Tuning a minibinder against a bacterial E2 family protein E

The binder covers a patch of E2 family protein E formed by one face of a helix near the start of the chain, a short strand and the loop that follows it. Charged side chains lie here alongside aromatic rings. The binder is an 88-residue miniprotein that meets this surface mainly with its own strands.

Target sequence: MVWDEWQRYRLAADRQALLQQFPGFDFFNPFGRTFVYGVYHSNTGHPYGIRIYLPAGYPDECPTTYVTEPLPLMGYTQPIVAYGTSHEMHTWASDREGWVKVCTYRPEMWSAAISIVKIVRKAMLWVTAYECHLQDGSPISRFLMDA

Starting binder sequence: MRLSMRIRIELKNPDREIVFEIPELKVGETRTIEADGFRIEVEYSEAKRKPSLTIAVNNQLAFAGDDFDDDYESQLSNGYTFRLYRLR

Every structure here is a computed model, and every outcome is a prediction drawn from such models rather than a measurement.

At the start, the binder's sixth strand runs beside the target's strand, with backbone hydrogen bonds from binder Leu61 to target Phe27 and from binder Asn59, in the preceding loop, to target Asn29. The binder's fourth and fifth strands cover target Pro30 and Phe31, and further hydrogen bonds reach Glu5, Arg8 and Arg15 on the target's helix. Each design below changes the binder alone and is compared with the running best, which is initially the starting sequence.

1. Thr30→Lys + Ser77→Thr is computed to be favorable. In the binder's third strand, Thr30 has no steady contact with the target, whereas the longer lysine lies against target Phe31. Loop residue Ser77 only grazes target Phe28, and threonine extends that light touch to Gly24 and Asp26. Either could supply the gain, and both are carried into the new running best.

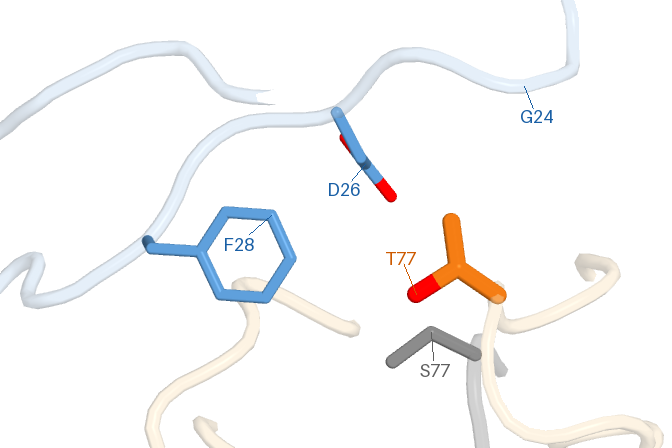
Ser77→Thr near target Gly24, Asp26 and Phe28, with the old side chain in gray, the new one in orange and the target's residues in blue. Here and below, any dashes link polar atoms that lie close in one sampled model; the text goes by what most predictions agree on, which may be fewer bonds.

2. Glu43→Trp + Lys48→Tyr is expected to hurt badly. Glu43, in the binder's fourth strand, rests against target Phe31, while loop residue Lys48 hydrogen-bonds through its backbone to target Glu5. With the aromatic replacements, the complex cannot be modeled with confidence. Tryptophan may be too bulky, or losing a positive charge near Glu5 may matter; the pair cannot tell us which.

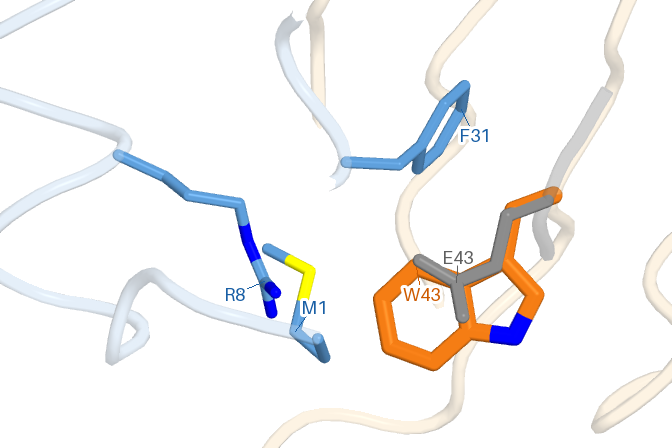
Glu43→Trp with target Met1, Arg8 and Phe31.

3. Ala62→Pro is computed to be strongly unfavorable. The alanine sits in the sixth strand and only brushes target Arg15, yet the variant has no reliable placement on the target. Proline adds a ring, removes the backbone NH and restricts backbone angles, any of which could disturb the strand right beside Leu61.

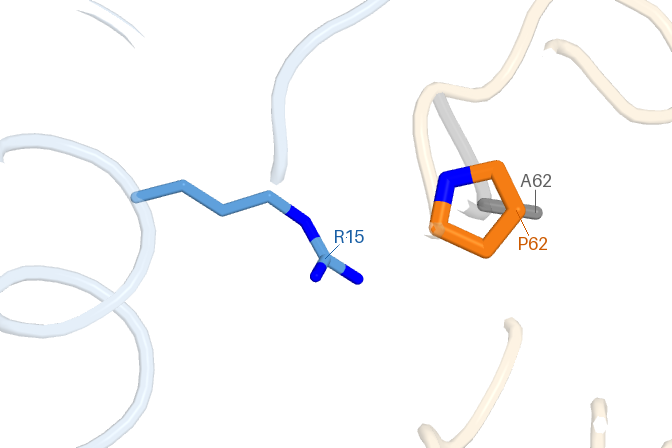
Ala62→Pro beside target Arg15.

4. With Ala56→Leu + Gln60→Met, the change is expected to hurt a great deal. Ala56, in the fifth strand, sits against target Pro30. Gln60, in the sixth, hydrogen-bonds to target Asp26 and lies along Asp26 and Phe28. Leucine needs more room than alanine, and methionine cannot donate glutamine's hydrogen bond. Both are plausible reasons why the binder's position becomes uncertain.

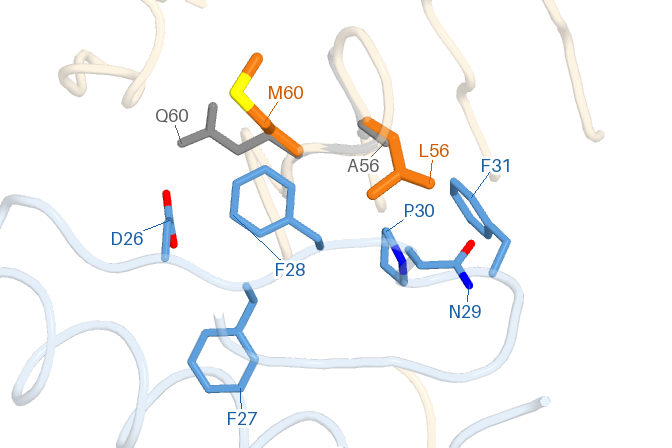
Ala56→Leu + Gln60→Met, laid onto the earlier design's pose, with target Asp26, Phe28, Pro30 and their neighbors.

5. Ala56→Phe + Leu61→Phe is computed to be highly unfavorable. Leu61 has a central role: its side chain nestles against target Arg15, Phe27 and Pro30, while its backbone hydrogen-bonds to Arg15 and Phe27. Because Ala56 also touches Pro30, this design puts large rings into neighboring spaces. Crowding may explain why no convincing complex emerges, though neither change is tested alone.

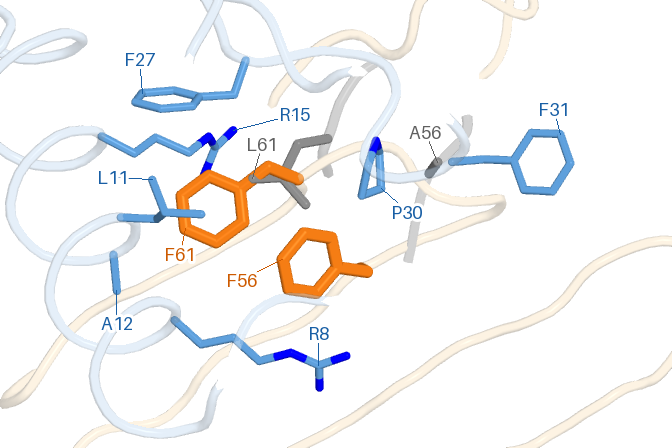
Ala56→Phe + Leu61→Phe among target residues including Arg15, Phe27, Pro30 and Phe31.

6. Glu41→Ala is computed to be about neutral. At this fourth-strand position, alanine touches target Phe31 as glutamate does, although binder Lys30 loses its own contact with that ring. Neither the acidic group nor the lysine contact appears essential. The running best keeps Glu41.

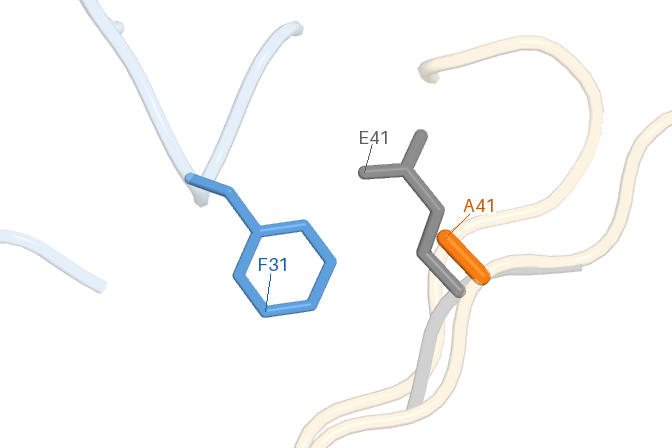
Glu41→Ala next to target Phe31.

7. Glu41→Arg + Leu61→Thr is expected to hurt severely. Arginine brings a longer, oppositely charged side chain to the position beside target Phe31. Threonine is shorter and more polar than leucine and would probably fill less of the space among target Arg15, Phe27 and Pro30. The modeled complex is too uncertain to show new contacts or to single out either change.

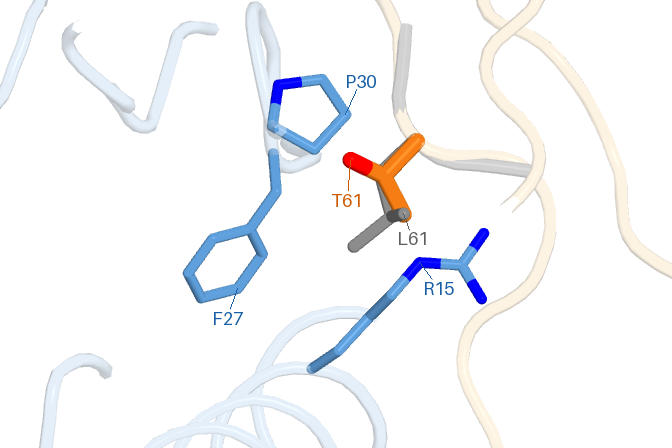
Leu61→Thr, laid onto the earlier design's pose, with target Arg15, Phe27 and Pro30.

8. Ala56→Ile is computed to be very unfavorable. In place of a methyl group against target Pro30 there is now a branched side chain, and the binder finds no dependable fit. This single change suggests that space at position 56 is tight, which would also fit the leucine and phenylalanine designs. A hydrophobic partner does not automatically welcome a larger hydrophobic residue.

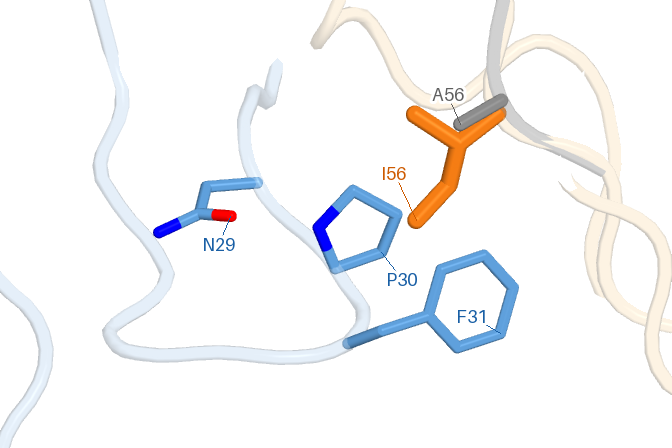
Ala56→Ile, laid onto the earlier design's pose, with target Asn29, Pro30 and Phe31.

9. Combining Gln60→Met + Ala62→Ile is expected to hurt heavily. These changes flank Leu61 in the sixth strand. Methionine gives up the hydrogen-bonding group directed at target Asp26, and isoleucine adds bulk where alanine just reaches target Arg15. No trustworthy arrangement results. Since Gln60→Met again comes with a partner, its own cost remains unknown.

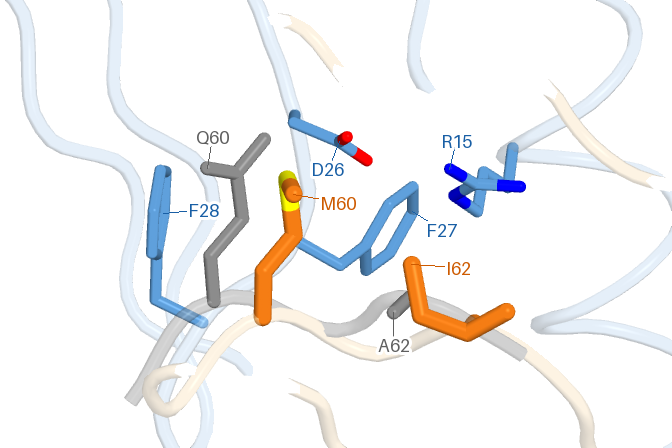
Gln60→Met + Ala62→Ile with target Arg15, Asp26, Phe27 and Phe28.

10. Ala56→Gly is expected to make little difference. Glycine only skims target Pro30 and Phe31, where alanine sits firmly against Pro30, and binder Thr54 also loses its contact with that proline. Position 56 thus seems to tolerate a small gap much better than extra bulk. Alanine stays in the running best.

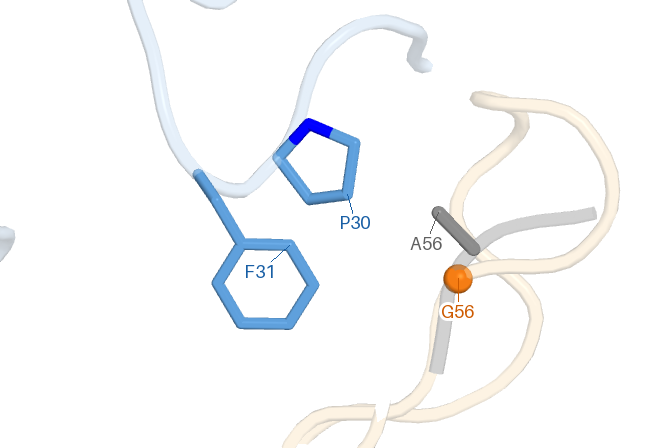
Ala56→Gly facing target Pro30 and Phe31.

11. Leu61→Asp + Ser74→Asp is computed to be deeply unfavorable. Both positions lie near target Arg15, with Ser74 touching it lightly from the seventh strand, so acidic side chains could in principle form salt bridges. However, Leu61 also contacts the nonpolar target residues Phe27 and Pro30, and burying a charge there is probably costly. The binder has no well-defined position, and a contribution from Asp74 cannot be excluded.

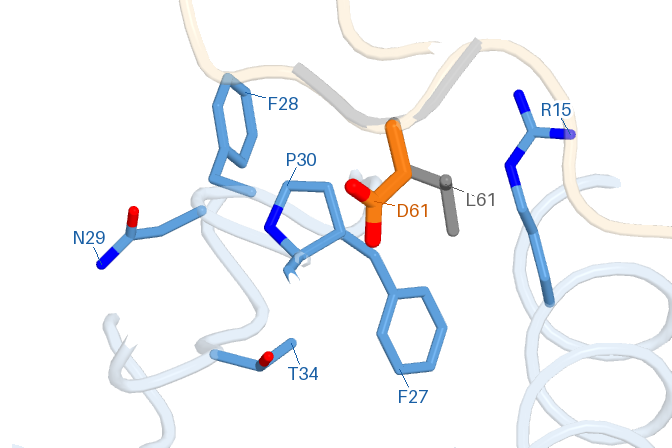
Leu61→Asp, laid onto the earlier design's pose, with target Arg15, Phe27, Pro30 and nearby residues.

12. On its own, Thr54→Asp is expected to hurt greatly. From the fifth strand, threonine presses against target Pro30 and Phe31; with aspartate, the model gives no credible complex. The likely reason is that a carboxylate must shed water to approach these rings and gets no hydrogen bonds from them in return. Aspartate also suits a strand less well than threonine.

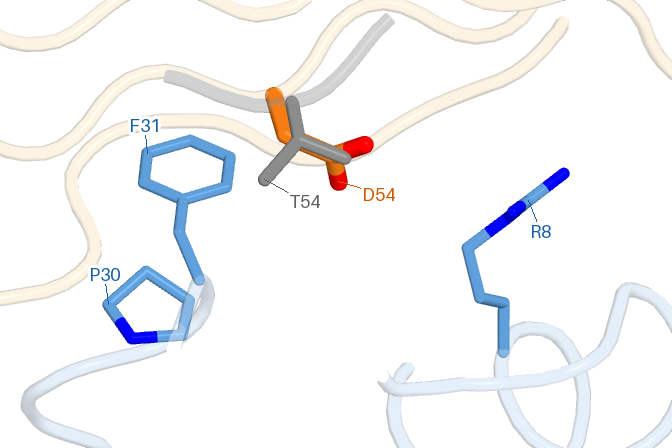
Thr54→Asp with target Arg8, Pro30 and Phe31.

13. Ala47→Gly is expected to help. This loop position goes from lying against target Glu5 to only grazing it, but neighboring binder Glu46 gains a backbone hydrogen bond to target Arg8. Glycine allows backbone angles that are difficult for alanine, so it may let the loop settle more comfortably against the helix. The design becomes the running best.

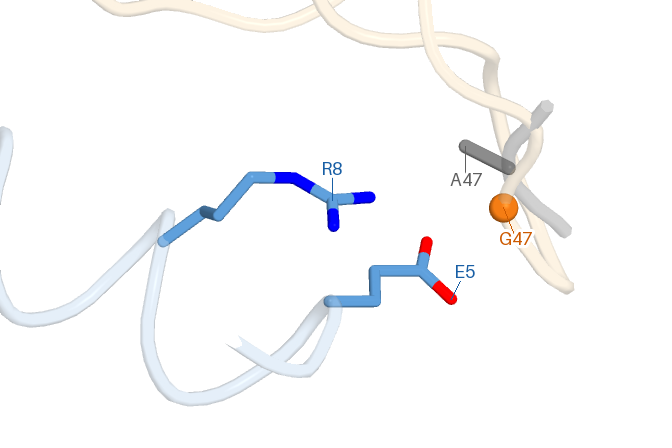
Ala47→Gly near target Glu5 and Arg8.

14. Asn59→Gly + Gln60→Asp is computed to be sharply unfavorable. Asn59 touches target Asn29 and pairs with it backbone to backbone, an arrangement that flexible glycine could loosen. Aspartate at position 60 replaces a hydrogen-bond donor to target Asp26 with a like charge. Either effect could account for the loss of a reliable binding arrangement.

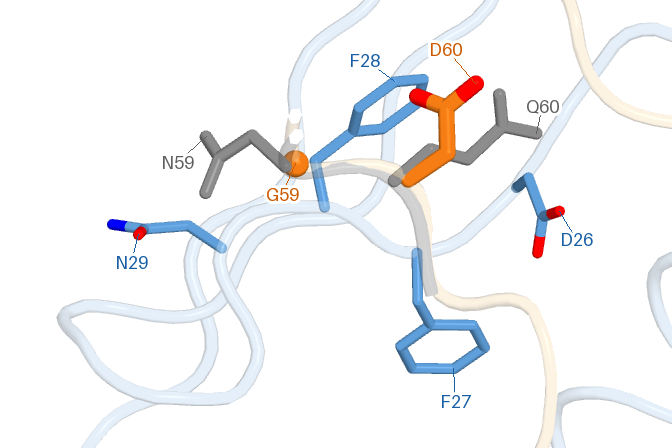
Asn59→Gly + Gln60→Asp, laid onto the earlier design's pose, with target Asp26, Phe27, Phe28 and Asn29.

15. Ala62→Asn is expected to hurt substantially. In the current running best, the backbone of Ala62 hydrogen-bonds to target Arg15. Asparagine could in principle keep that bond, yet the variant cannot be placed with any certainty. Proline, isoleucine and asparagine differ chemically but are all larger than alanine, so limited room is one explanation that fits all three.

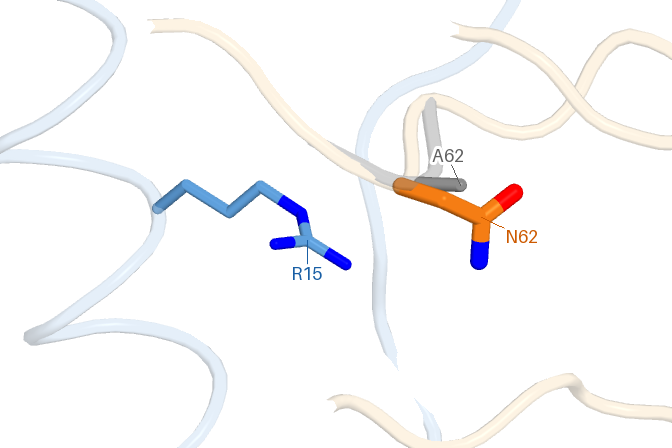
Ala62→Asn beside target Arg15.

16. Glu41→Tyr is computed to be markedly unfavorable. Glutamate lies against target Phe31, and although tyrosine might stack with that ring, no dependable complex appears. The contacts do not explain why. Alanine is tolerated here while the tyrosine and arginine designs are not, which hints at a size limit.

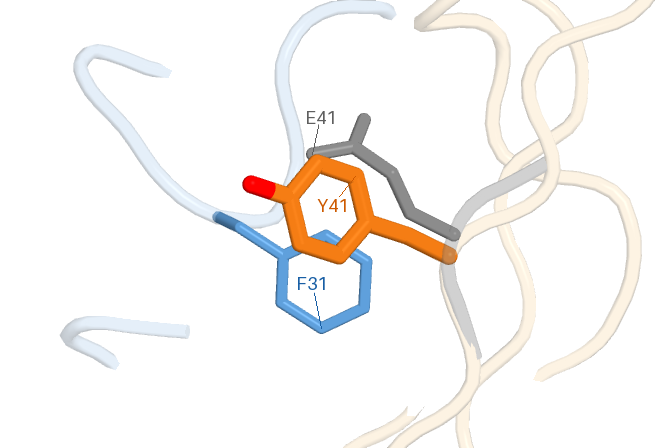
Glu41→Tyr next to target Phe31.

17. Ala64→Ile is computed to be strongly favorable. Farther along the sixth strand, alanine only just reaches target Ala12, whereas isoleucine fits against Arg8, Leu11 and Ala12 on the target's helix. Together with the hydrocarbon stem of Arg8, those residues offer a nonpolar surface that alanine apparently leaves uncovered. Isoleucine's branching close to the backbone also suits a strand. This design becomes the running best.

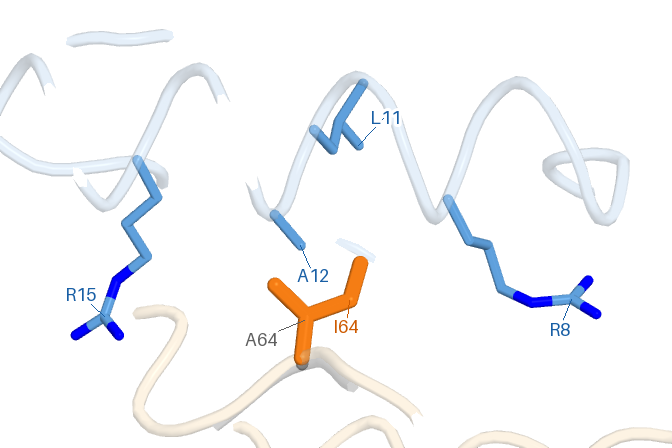
Ala64→Ile with target Arg8, Leu11, Ala12 and Arg15.

18. Ile64→Val is expected to have no clear effect. Valine is one carbon smaller but still meets target Arg8, Leu11 and Ala12, while elsewhere binder Thr54 loses its contact with target Pro30. Either branched side chain seems able to cover this part of the helix. The running best keeps isoleucine.

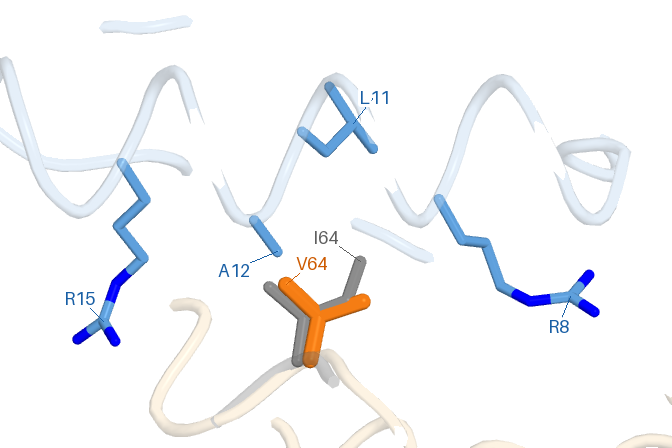
Ile64→Val with target Arg8, Leu11, Ala12 and Arg15.

The best design overall is design 17, carrying Thr30→Lys + Ala47→Gly + Ala64→Ile + Ser77→Thr. It is computed to be far more favorable than the start, and its interface is predicted with confidence. In that model, binder Asp66 also touches and hydrogen-bonds to target Tyr9.

Final binder sequence: MRLSMRIRIELKNPDREIVFEIPELKVGEKRTIEADGFRIEVEYSEGKRKPSLTIAVNNQLAFIGDDFDDDYESQLTNGYTFRLYRLR

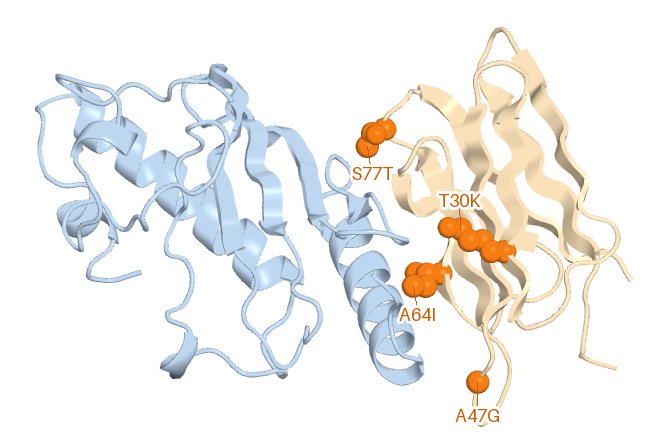
The whole final complex, with the target in pale blue, the binder in pale orange and the side chains that differ from the start as orange spheres.

For this target, the predictions favor a binder that pairs with the exposed strand and covers the adjacent helix face. The clearest gain comes from a branched hydrophobic residue, isoleucine or valine, at binder position 64, against target Arg8, Leu11 and Ala12. Glycine at binder position 47 also helps, possibly by letting the loop backbone bond to Arg8. Lys30 and Thr77 in the binder are supported only as a pair.

Along the strand pairing, the models favor keeping binder Asn59 opposite target Asn29, Gln60 as a hydrogen-bond donor to target Asp26, and Leu61 as a medium-sized nonpolar side chain among target Arg15, Phe27 and Pro30. Every design that alters these positions fares much worse, though always with another change present. Binder Ser52 and Tyr72 hydrogen-bond to target Arg8 and Arg15 respectively, but go untested.

Over target Pro30 and Phe31, the predictions favor modest side chains: threonine at binder position 54, alanine or glycine at 56, and glutamate or alanine at 41. Alanine is likewise preferred at binder position 62, beside target Arg15. The things to avoid are extra bulk at 56 and 62, tyrosine at 41, aspartate at 54 and, less certainly, tryptophan at 43 or an acidic residue at 60 or 61.